A tryptophan in a loop of the target, a WYL domain-containing protein from an unclassified Streptomyces, lay at the centre of the site covered by this antibody Fv. Every structure and outcome described here was computed, so these are forecasts of binding and not measurements.

Target: MIRTLRTARRSLRAALAAGRHMVSAAISAHHRLLVRLLAAADTGAVVRIRYQDQHGTVSVRDISPHTLRPTNAGDITVRAFDWRDGEDTTFRTDRIQLAA

Starting Fv: VH: QVQLQESGPGLVKPSETLSLTCSISGVSISRYSWSWIRQSPGKGLEWIGYILDSEFTYYNPSLKSRLTISVDTSKNQFSLKITSVTAADTAVYYCASAPLRRGVSLEYWGQGTPVTVSS VL: EIVLTQSPATLSVSPGGRASLSCRASQSISKYLSWYQQKPGQAPRLVIYGASKLATDISPRFSGSRSGTDFNLTISRMQSGDFAVYFCQQAYGYVVTFGQGTKLEIK

Co-folded model of the target and the binder:
Amino acid sequence: MIRTLRTARRSLRAALAAGRHMVSAAISAHHRLLVRLLAAADTGAVVRIRYQDQHGTVSVRDISPHTLRPTNAGDITVRAFDWRDGEDTTFRTDRIQLAA
Amino acid sequence: QVQLQESGPGLVKPSETLSLTCSISGVSISRYSWSWIRQSPGKGLEWIGYILDSEFTYYNPSLKSRLTISVDTSKNQFSLKITSVTAADTAVYYCASAPLRRGVSLEYWGQGTPVTVSS
Amino acid sequence: EIVLTQSPATLSVSPGGRASLSCRASQSISKYLSWYQQKPGQAPRLVIYGASKLATDISPRFSGSRSGTDFNLTISRMQSGDFAVYFCQQAYGYVVTFGQGTKLEIK
Repeated sequence: MIRTLRTARRSLRAALAAGRHMVSAAISAHHRLLVRLLAAADTGAVVRIRYQDQHGTVSVRDISPHTLRPTNAGDITVRAFDWRDGEDTTFRTDRIQLAA
Repeated sequence: QVQLQESGPGLVKPSETLSLTCSISGVSISRYSWSWIRQSPGKGLEWIGYILDSEFTYYNPSLKSRLTISVDTSKNQFSLKITSVTAADTAVYYCASAPLRRGVSLEYWGQGTPVTVSS
Repeated sequence: EIVLTQSPATLSVSPGGRASLSCRASQSISKYLSWYQQKPGQAPRLVIYGASKLATDISPRFSGSRSGTDFNLTISRMQSGDFAVYFCQQAYGYVVTFGQGTKLEIK
């Protein structure tokens, strides 16, 4: 019984640590994205992004950010010049990944 | 303000490489789009390619296999190479630029440099 | 490839008159289309960007408009410096194309 309880505690601890690492990595990735977009909005620099639209379609775009702002729903959006389409477009930052 | 000047040989032999340099003054090469455009007799303007923010390069698909656009930030220059040239590459060559948020709405142009491809 | 077809090829206008130049795209493109002016022996000069926005130091006598895939450049009260060749340009999909040009000449 004592060995079985220690094994169960070890498994639970490992699962919680894995969950904390995944959440921390996701927060860190989104934070790095926002920092990169804010820096680019200040300078007008180009950022290459991977964007997933509302239908799940993924595209790669080069953008020149103008401004970031929160929406009423609490999302953060970026208004940027989209080099692919040659126009200003609004992107949801929760749908963006930096393209390495 | 922003000033661009093309330089390079005015005469190139067929099958050789055309090589041009655009010297930039008044701004740093970062934060702008940089384009090469050519204009041949009897034709309109033809886009060759552009580079964004000294990093991302896009070429005219009809020329892509023969093109290289590169940047030297330390000299504030960008360059064009076209390999295996023919008489069809005879043109006046322009370098041009715009602030990145304006896309390829080319506000600044060099004076142009004529290049002839001839034996 | 996106083709920009300009019309007319040549347009004759009296000084003080009004010119209207057309550029038609072969497919739906971005809303951002540029117009350039070129005089003999000179590089092109940006006059309109984003279909309708005036470039730096361009007279408000120049105006641009869009209807679907049709774009127009209008020059009112023509002055001697306005007689030139005009080109339209688009950049959809990372590929840039120019129209073939319209020569605007004195009548």

Antibody residues are marked HC or LC and numbered sequentially along each chain; unmarked residues are the target's. Initially, that tryptophan, Trp83, was surrounded by HC Ser33, Tyr50, Leu52, Leu100 and Val104, together with LC Tyr94. The heavy chain also covered Thr43 to Arg48, while the light chain followed Arg84 to Asp88.

The HC Arg31Asn mutant was predicted to lose much of its affinity. The CDR-H1 arginine had rested against Thr43 at the end of a helix, which the shorter, uncharged asparagine may have been unable to reach. No reliable pose emerged to check this.

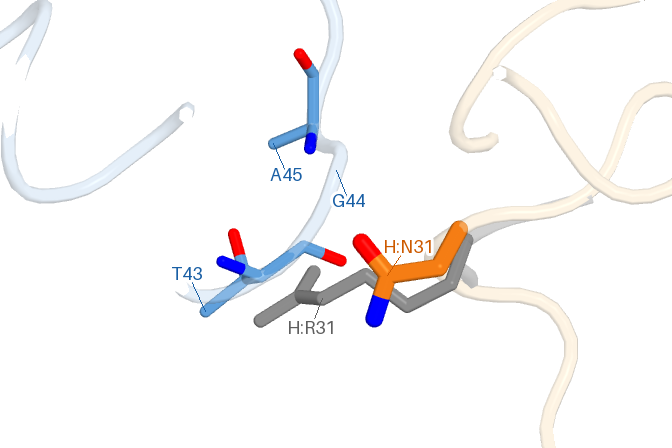
HC Arg31Asn laid onto the earlier pose near Thr43, Gly44 and Ala45, with the old side chain gray, the new one orange and target residues blue. Each close-up shows one of several predicted models, with close polar atoms joined by dashes; the text goes by what most predictions agree on, which may be fewer bonds.

Honestly, HC Leu100Gly + LC Ala91Ser looked like a long step backward in the model, which could not place the mutant with confidence. The CDR-H3 leucine had lain against Ala45, Val46 and Trp83, whereas the alanine only grazed Trp83 and Arg84. Stripping away a hydrophobic side chain seemed the likelier cause, though neither substitution was tested alone.

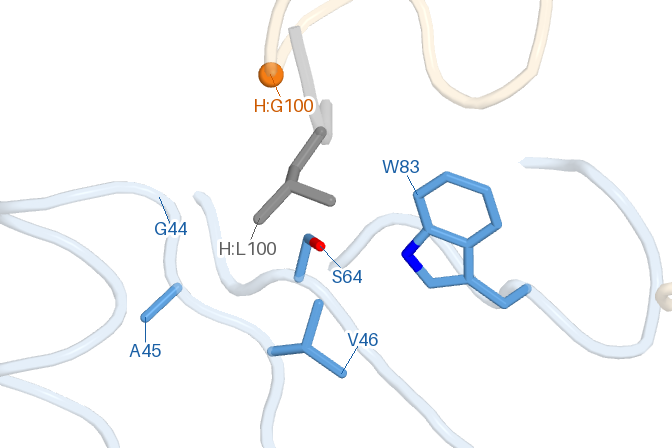
HC Leu100Gly laid onto the earlier pose beside Ala45, Val46 and Trp83.

Taken together, HC Arg31Asn + HC Phe56Lys appeared to disfavor predicted binding strongly, and left the pose uncertain. The CDR-H2 phenylalanine had covered Val46 and Arg48. A lysine might be repelled by that arginine, but HC Arg31Asn was enough to account for the loss.

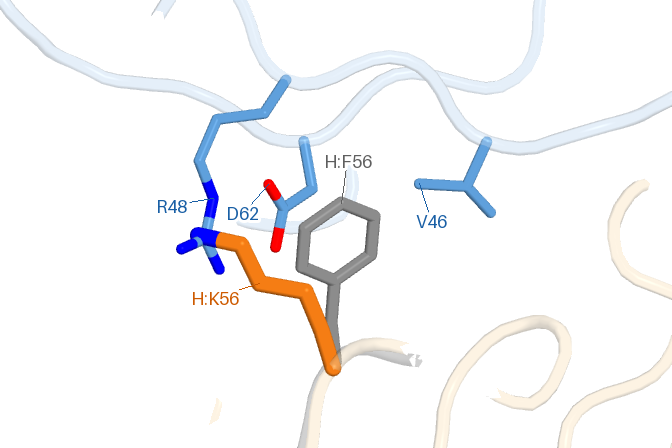
HC Phe56Lys laid onto the earlier pose near Val46, Arg48 and Asp62.

Introduced into this binder, HC Leu52Phe was a major setback for computed binding. The leucine had fitted against Val46 and Trp83. Phenylalanine is also hydrophobic, so its larger, rigid ring was presumably the problem, although the mutant's pose was too doubtful to show a clash.

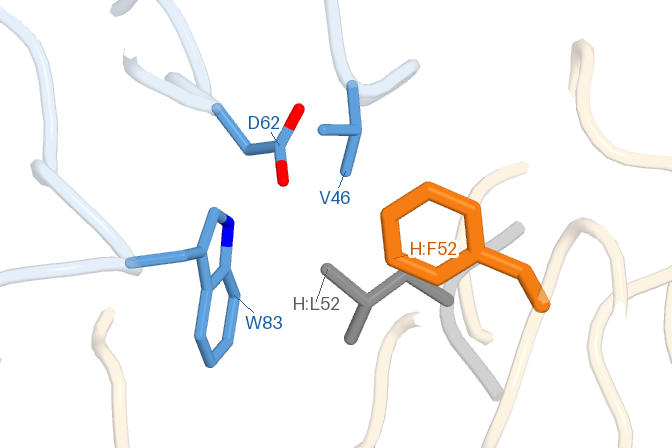
HC Leu52Phe with Val46, Asp62 and Trp83.

The binder with LC Tyr94Asp was predicted to fall far short of the starting design, with no dependable pose. This CDR-L3 tyrosine had hydrogen-bonded to the Asp62 backbone and leaned on Trp83 and Arg84. Aspartate probably gave up those contacts while bringing a negative charge near Asp62.

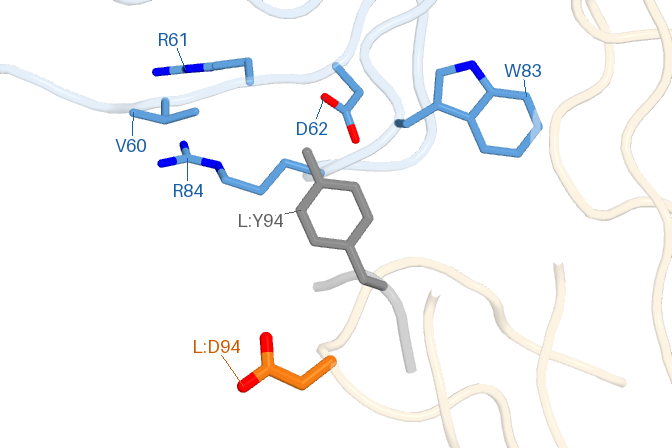
LC Tyr94Asp laid onto the earlier pose near Asp62, Trp83 and Arg84.

With LC Ser30Tyr, modelled binding was diminished. The CDR-L1 serine had only brushed Asp85 and Gly86. There may have been too little room for a ring, but the pose was unresolved.

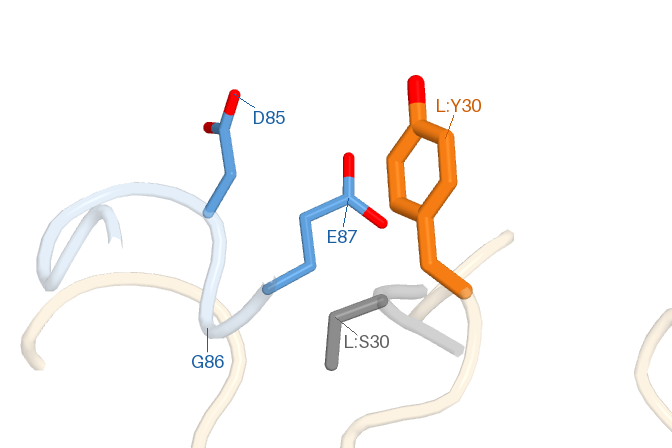
LC Ser30Tyr laid onto the earlier pose beside Asp85, Gly86 and Glu87.

The HC Arg31Asn + LC Gly93Asp mutant was expected to lose affinity sharply and could not be convincingly positioned. The glycine had made a main-chain hydrogen bond with Arg84. Aspartate might have distorted that backbone, but its effect could not be separated from that of HC Arg31Asn.

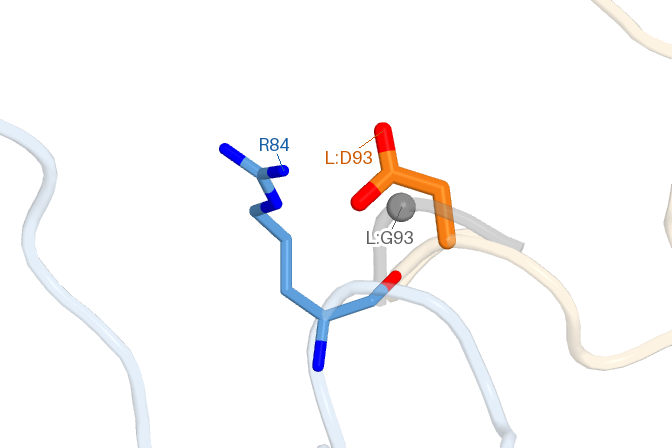
LC Gly93Asp laid onto the earlier pose next to Arg84.

HC Ser33Gln + LC Tyr92Lys looked like an improvement in the model and became the best design so far. Glutamine kept the serine's contact with Trp83, while lysine only skimmed Arg84 and Asp85, where tyrosine had pressed on Asp85. Elsewhere, HC Val104 reached Phe81 and HC Arg101 bonded to the Asp42 backbone, but HC Tyr50 left Trp83. A positive charge may have suited this acidic stretch, though neither substitution could be credited individually.

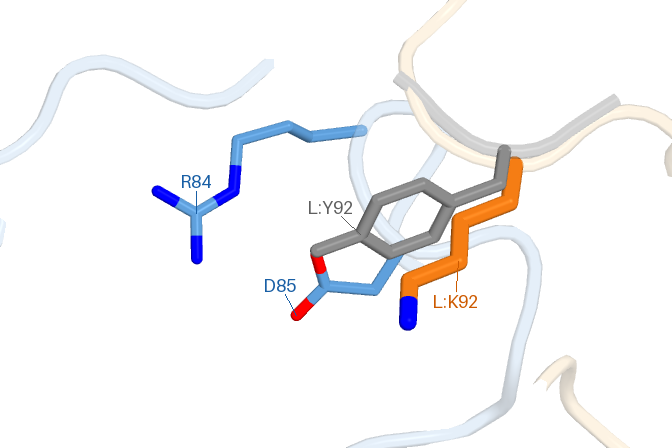
LC Tyr92Lys beside Arg84 and Asp85.

On that new background, LC Ser30Gly + LC Tyr94Ile appeared to disfavor predicted binding heavily, yielding no trustworthy pose. The serine had by then been hydrogen-bonding to the Gly86 backbone and touching Glu87, and the tyrosine still bonded to the Asp62 backbone. Neither replacement had a side chain capable of such bonds, which may explain the loss.

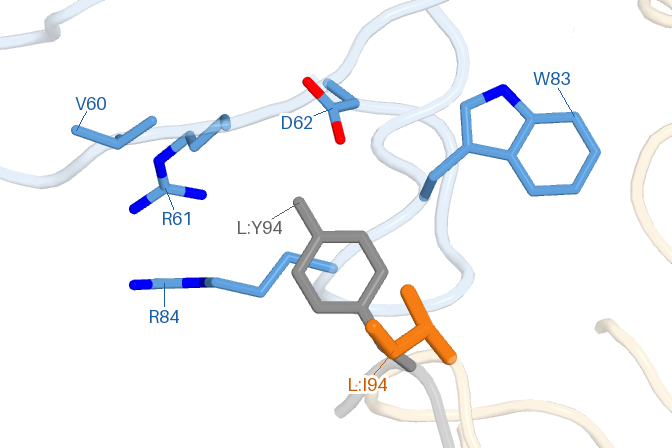
LC Tyr94Ile near Asp62, Trp83 and Arg84.

HC Phe56Leu + HC Gly103Asp was a severe setback for computed binding, with the pose in doubt. The phenylalanine had contacted Val46, Arg48 and Asp62, and the CDR-H3 glycine sat at the edge of Phe81 and Trp83. A carboxylate beside those rings could be costly, but the leucine may also have contributed.

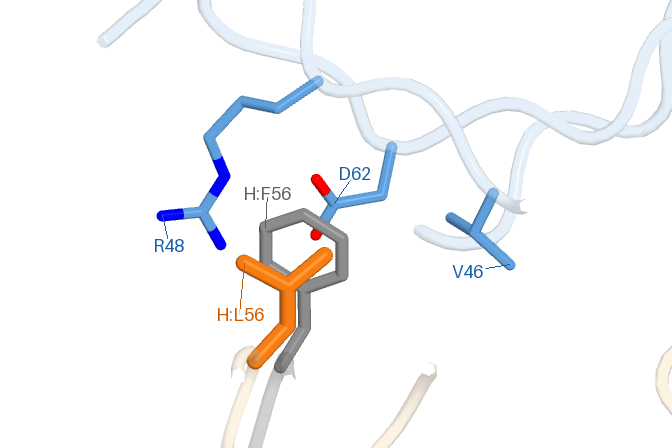
HC Phe56Leu with Val46, Arg48 and Asp62.

The binder with HC Arg31Asn + LC Tyr94Phe was predicted to trail the best design so far by a wide margin, and lacked a credible pose. The arginine had been bonding to the Thr43 backbone, and phenylalanine removed the hydroxyl that could bond to Asp62. With HC Arg31Asn present, the value of that hydroxyl remained unknown.

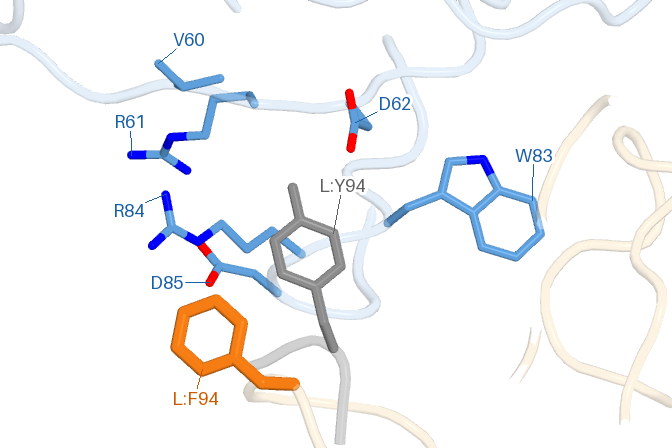
LC Tyr94Phe near Asp62, Trp83 and Arg84.

With HC Phe56Ser + HC Leu100Ile, modelled binding was weakened. Serine traded the ring's packing for a hydrogen bond to Asp62, while isoleucine stayed on Val46 and Trp83. LC Lys92 gained a salt bridge with Glu87, but HC Tyr58 lost its bond to Arg48 and LC Ser30 left Gly86 and Glu87. Those losses perhaps outweighed the gains.

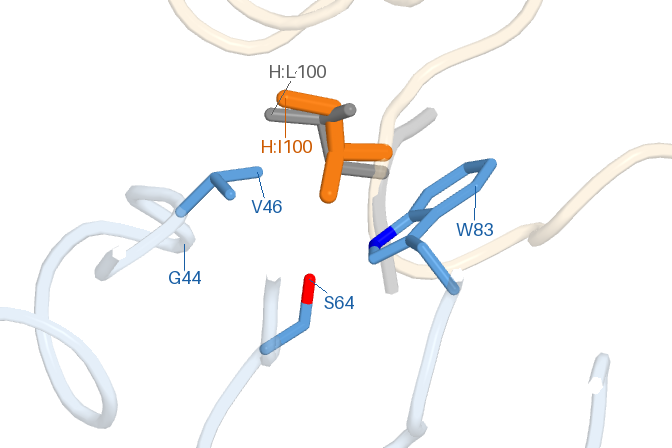
HC Leu100Ile beside Val46 and Trp83.

The LC Ala91Leu mutant was predicted to gain affinity, and it was carried forward. Alanine had scarcely reached Trp83, whereas leucine nestled against Phe81, Trp83 and Gly86, apparently filling spare hydrophobic space. HC Tyr50 returned to Trp83, while HC Leu100 came off it and HC Val104 left Phe81.

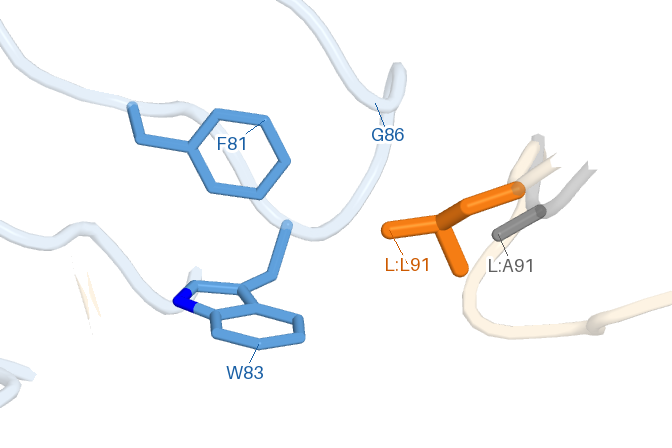
LC Ala91Leu with Phe81, Trp83 and Gly86.

LC Tyr94Asn looked like a wash in the model and was not kept. Asparagine gave up the tyrosine's packing and its bond to Asp62, but hydrogen-bonded to the Trp83 backbone and, through its own main chain, to Arg84. Those bonds seemingly compensated. The ring was thus dispensable here, and the earlier loss with aspartate may have reflected its charge, albeit on a different background.

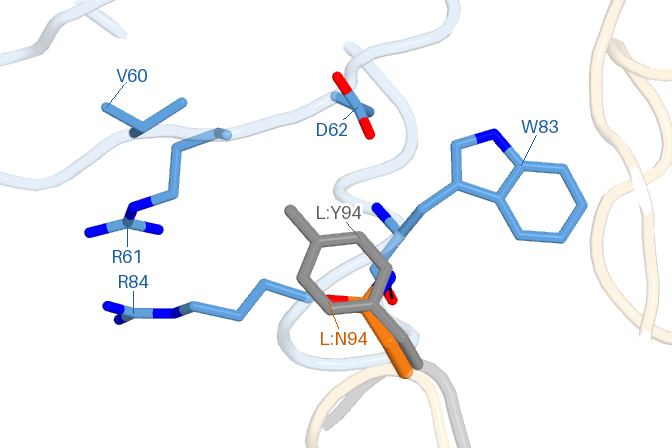
LC Tyr94Asn near Asp62, Trp83 and Arg84.

Taken together, HC Tyr50Trp + HC Asp53Phe appeared to disfavor predicted binding. Tryptophan stayed on Trp83, but phenylalanine lay against Gly44 and Ala45 without the aspartate's hydrogen bond to the Val46 backbone. HC Tyr58 also lost Arg48. The added bulk may have unsettled CDR-H2, though either substitution could have been responsible.

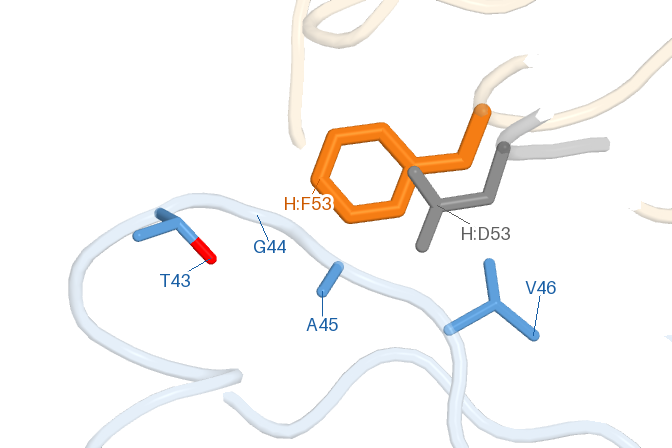
HC Asp53Phe beside Gly44, Ala45 and Val46.

HC Arg101Lys was a neutral change for computed binding, so the arginine stayed. Lysine kept the hydrogen bond to the Ala41 backbone and the contact with His66, and it packed against Ala41 but lost the bond to Pro65. Either long, basic side chain seemed adequate.

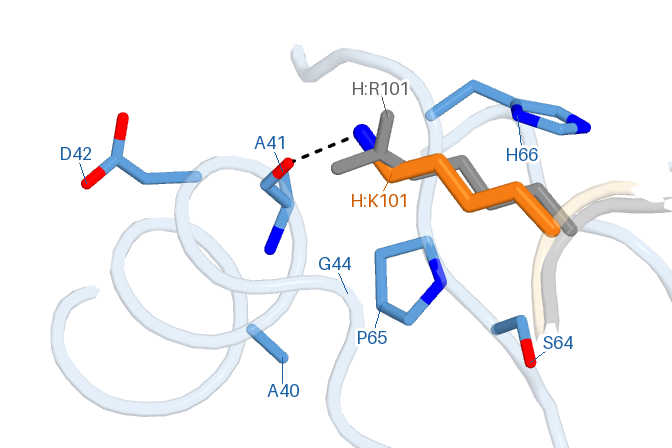
HC Arg101Lys among Ala41, Pro65 and His66.

The binder with HC Arg31Asn + HC Tyr50Glu was predicted to bind far more weakly than the best design so far, and its pose shifted. Glutamate formed a salt bridge with Arg69 in place of the tyrosine's contact with Trp83, and asparagine ended up just within reach of Gln54. HC Tyr58 lost Arg48, and HC Arg101 lost Pro65 and His66. The salt bridge was evidently no substitute for the original fit.

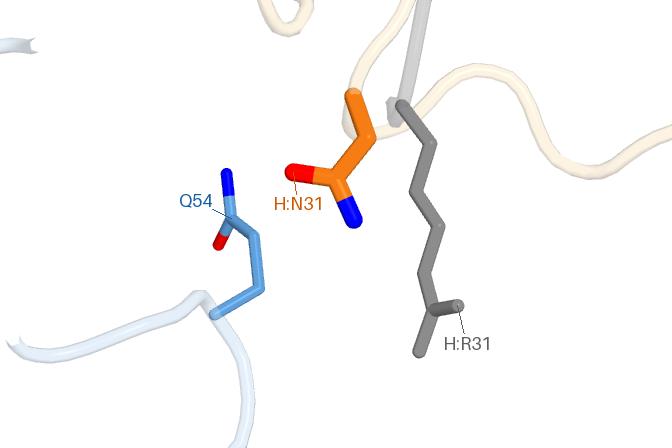
HC Arg31Asn near Gln54, with the old binder laid onto the new pose.

With HC Phe56Asn + LC Tyr32Glu, modelled binding was enhanced, and both were retained. Asparagine hydrogen-bonded to Arg48 instead of packing on it and Val46. Glutamate remained against Gly86 and Glu87 but replaced a hydrogen bond to Asp88 with a nearby like charge, normally a liability. HC Arg31 bonded to the Asp42 backbone and HC Leu52 regained Val46, which HC Asp53 and HC Leu100 left. The new bonds may have helped, but the contacts did not fully explain the gain.

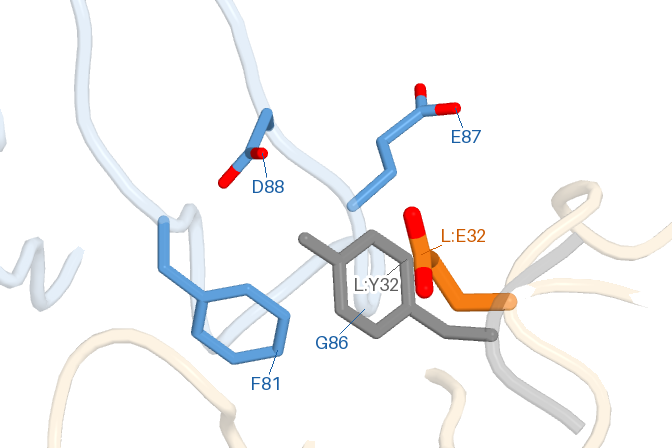
LC Tyr32Glu beside Gly86, Glu87 and Asp88.

That mutant was the best overall, with a confidently modelled interface and much stronger predicted binding than the start. It carried HC Ser33Gln + HC Phe56Asn + LC Tyr32Glu + LC Ala91Leu + LC Tyr92Lys.

Final Fv: VH: QVQLQESGPGLVKPSETLSLTCSISGVSISRYQWSWIRQSPGKGLEWIGYILDSENTYYNPSLKSRLTISVDTSKNQFSLKITSVTAADTAVYYCASAPLRRGVSLEYWGQGTPVTVSS VL: EIVLTQSPATLSVSPGGRASLSCRASQSISKELSWYQQKPGQAPRLVIYGASKLATDISPRFSGSRSGTDFNLTISRMQSGDFAVYFCQQLKGYVVTFGQGTKLEIK

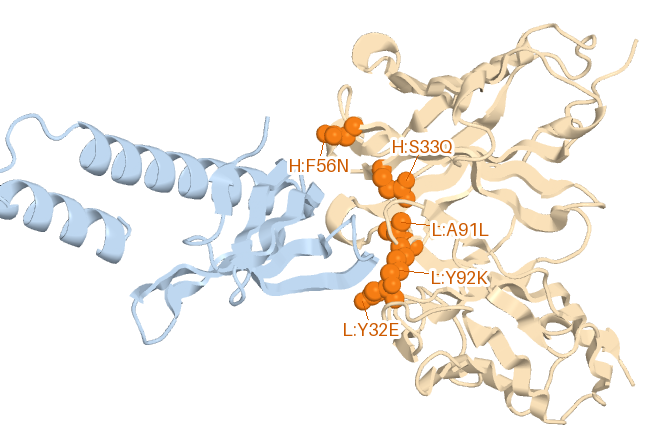
The final complex, with the target pale blue, the binder pale orange and side chains that differ from the start as orange spheres.

The predictions favored a close hydrophobic fit around Trp83, with leucine at LC 91 reaching Phe81, leucine at HC 52 against Val46, and HC Tyr50 and HC Val104 alongside. Around this core they favored polar side chains that could reach the target's backbone: arginine at HC 31 by Asp42 and Thr43, arginine or lysine at HC 101 by Ala41, serine at LC 30 by Gly86, and tyrosine or asparagine at LC 94. Arg48 and Asp62 were served by the hydrogen bonds of HC Tyr58, joined at Arg48 by HC Asn56, although that asparagine, like HC Gln33, LC Lys92 and LC Glu32, was only tested as part of a pair. The clearest things to avoid were asparagine at HC 31, aspartate at LC 94, and bulky rings such as phenylalanine at HC 52 or tyrosine at LC 30.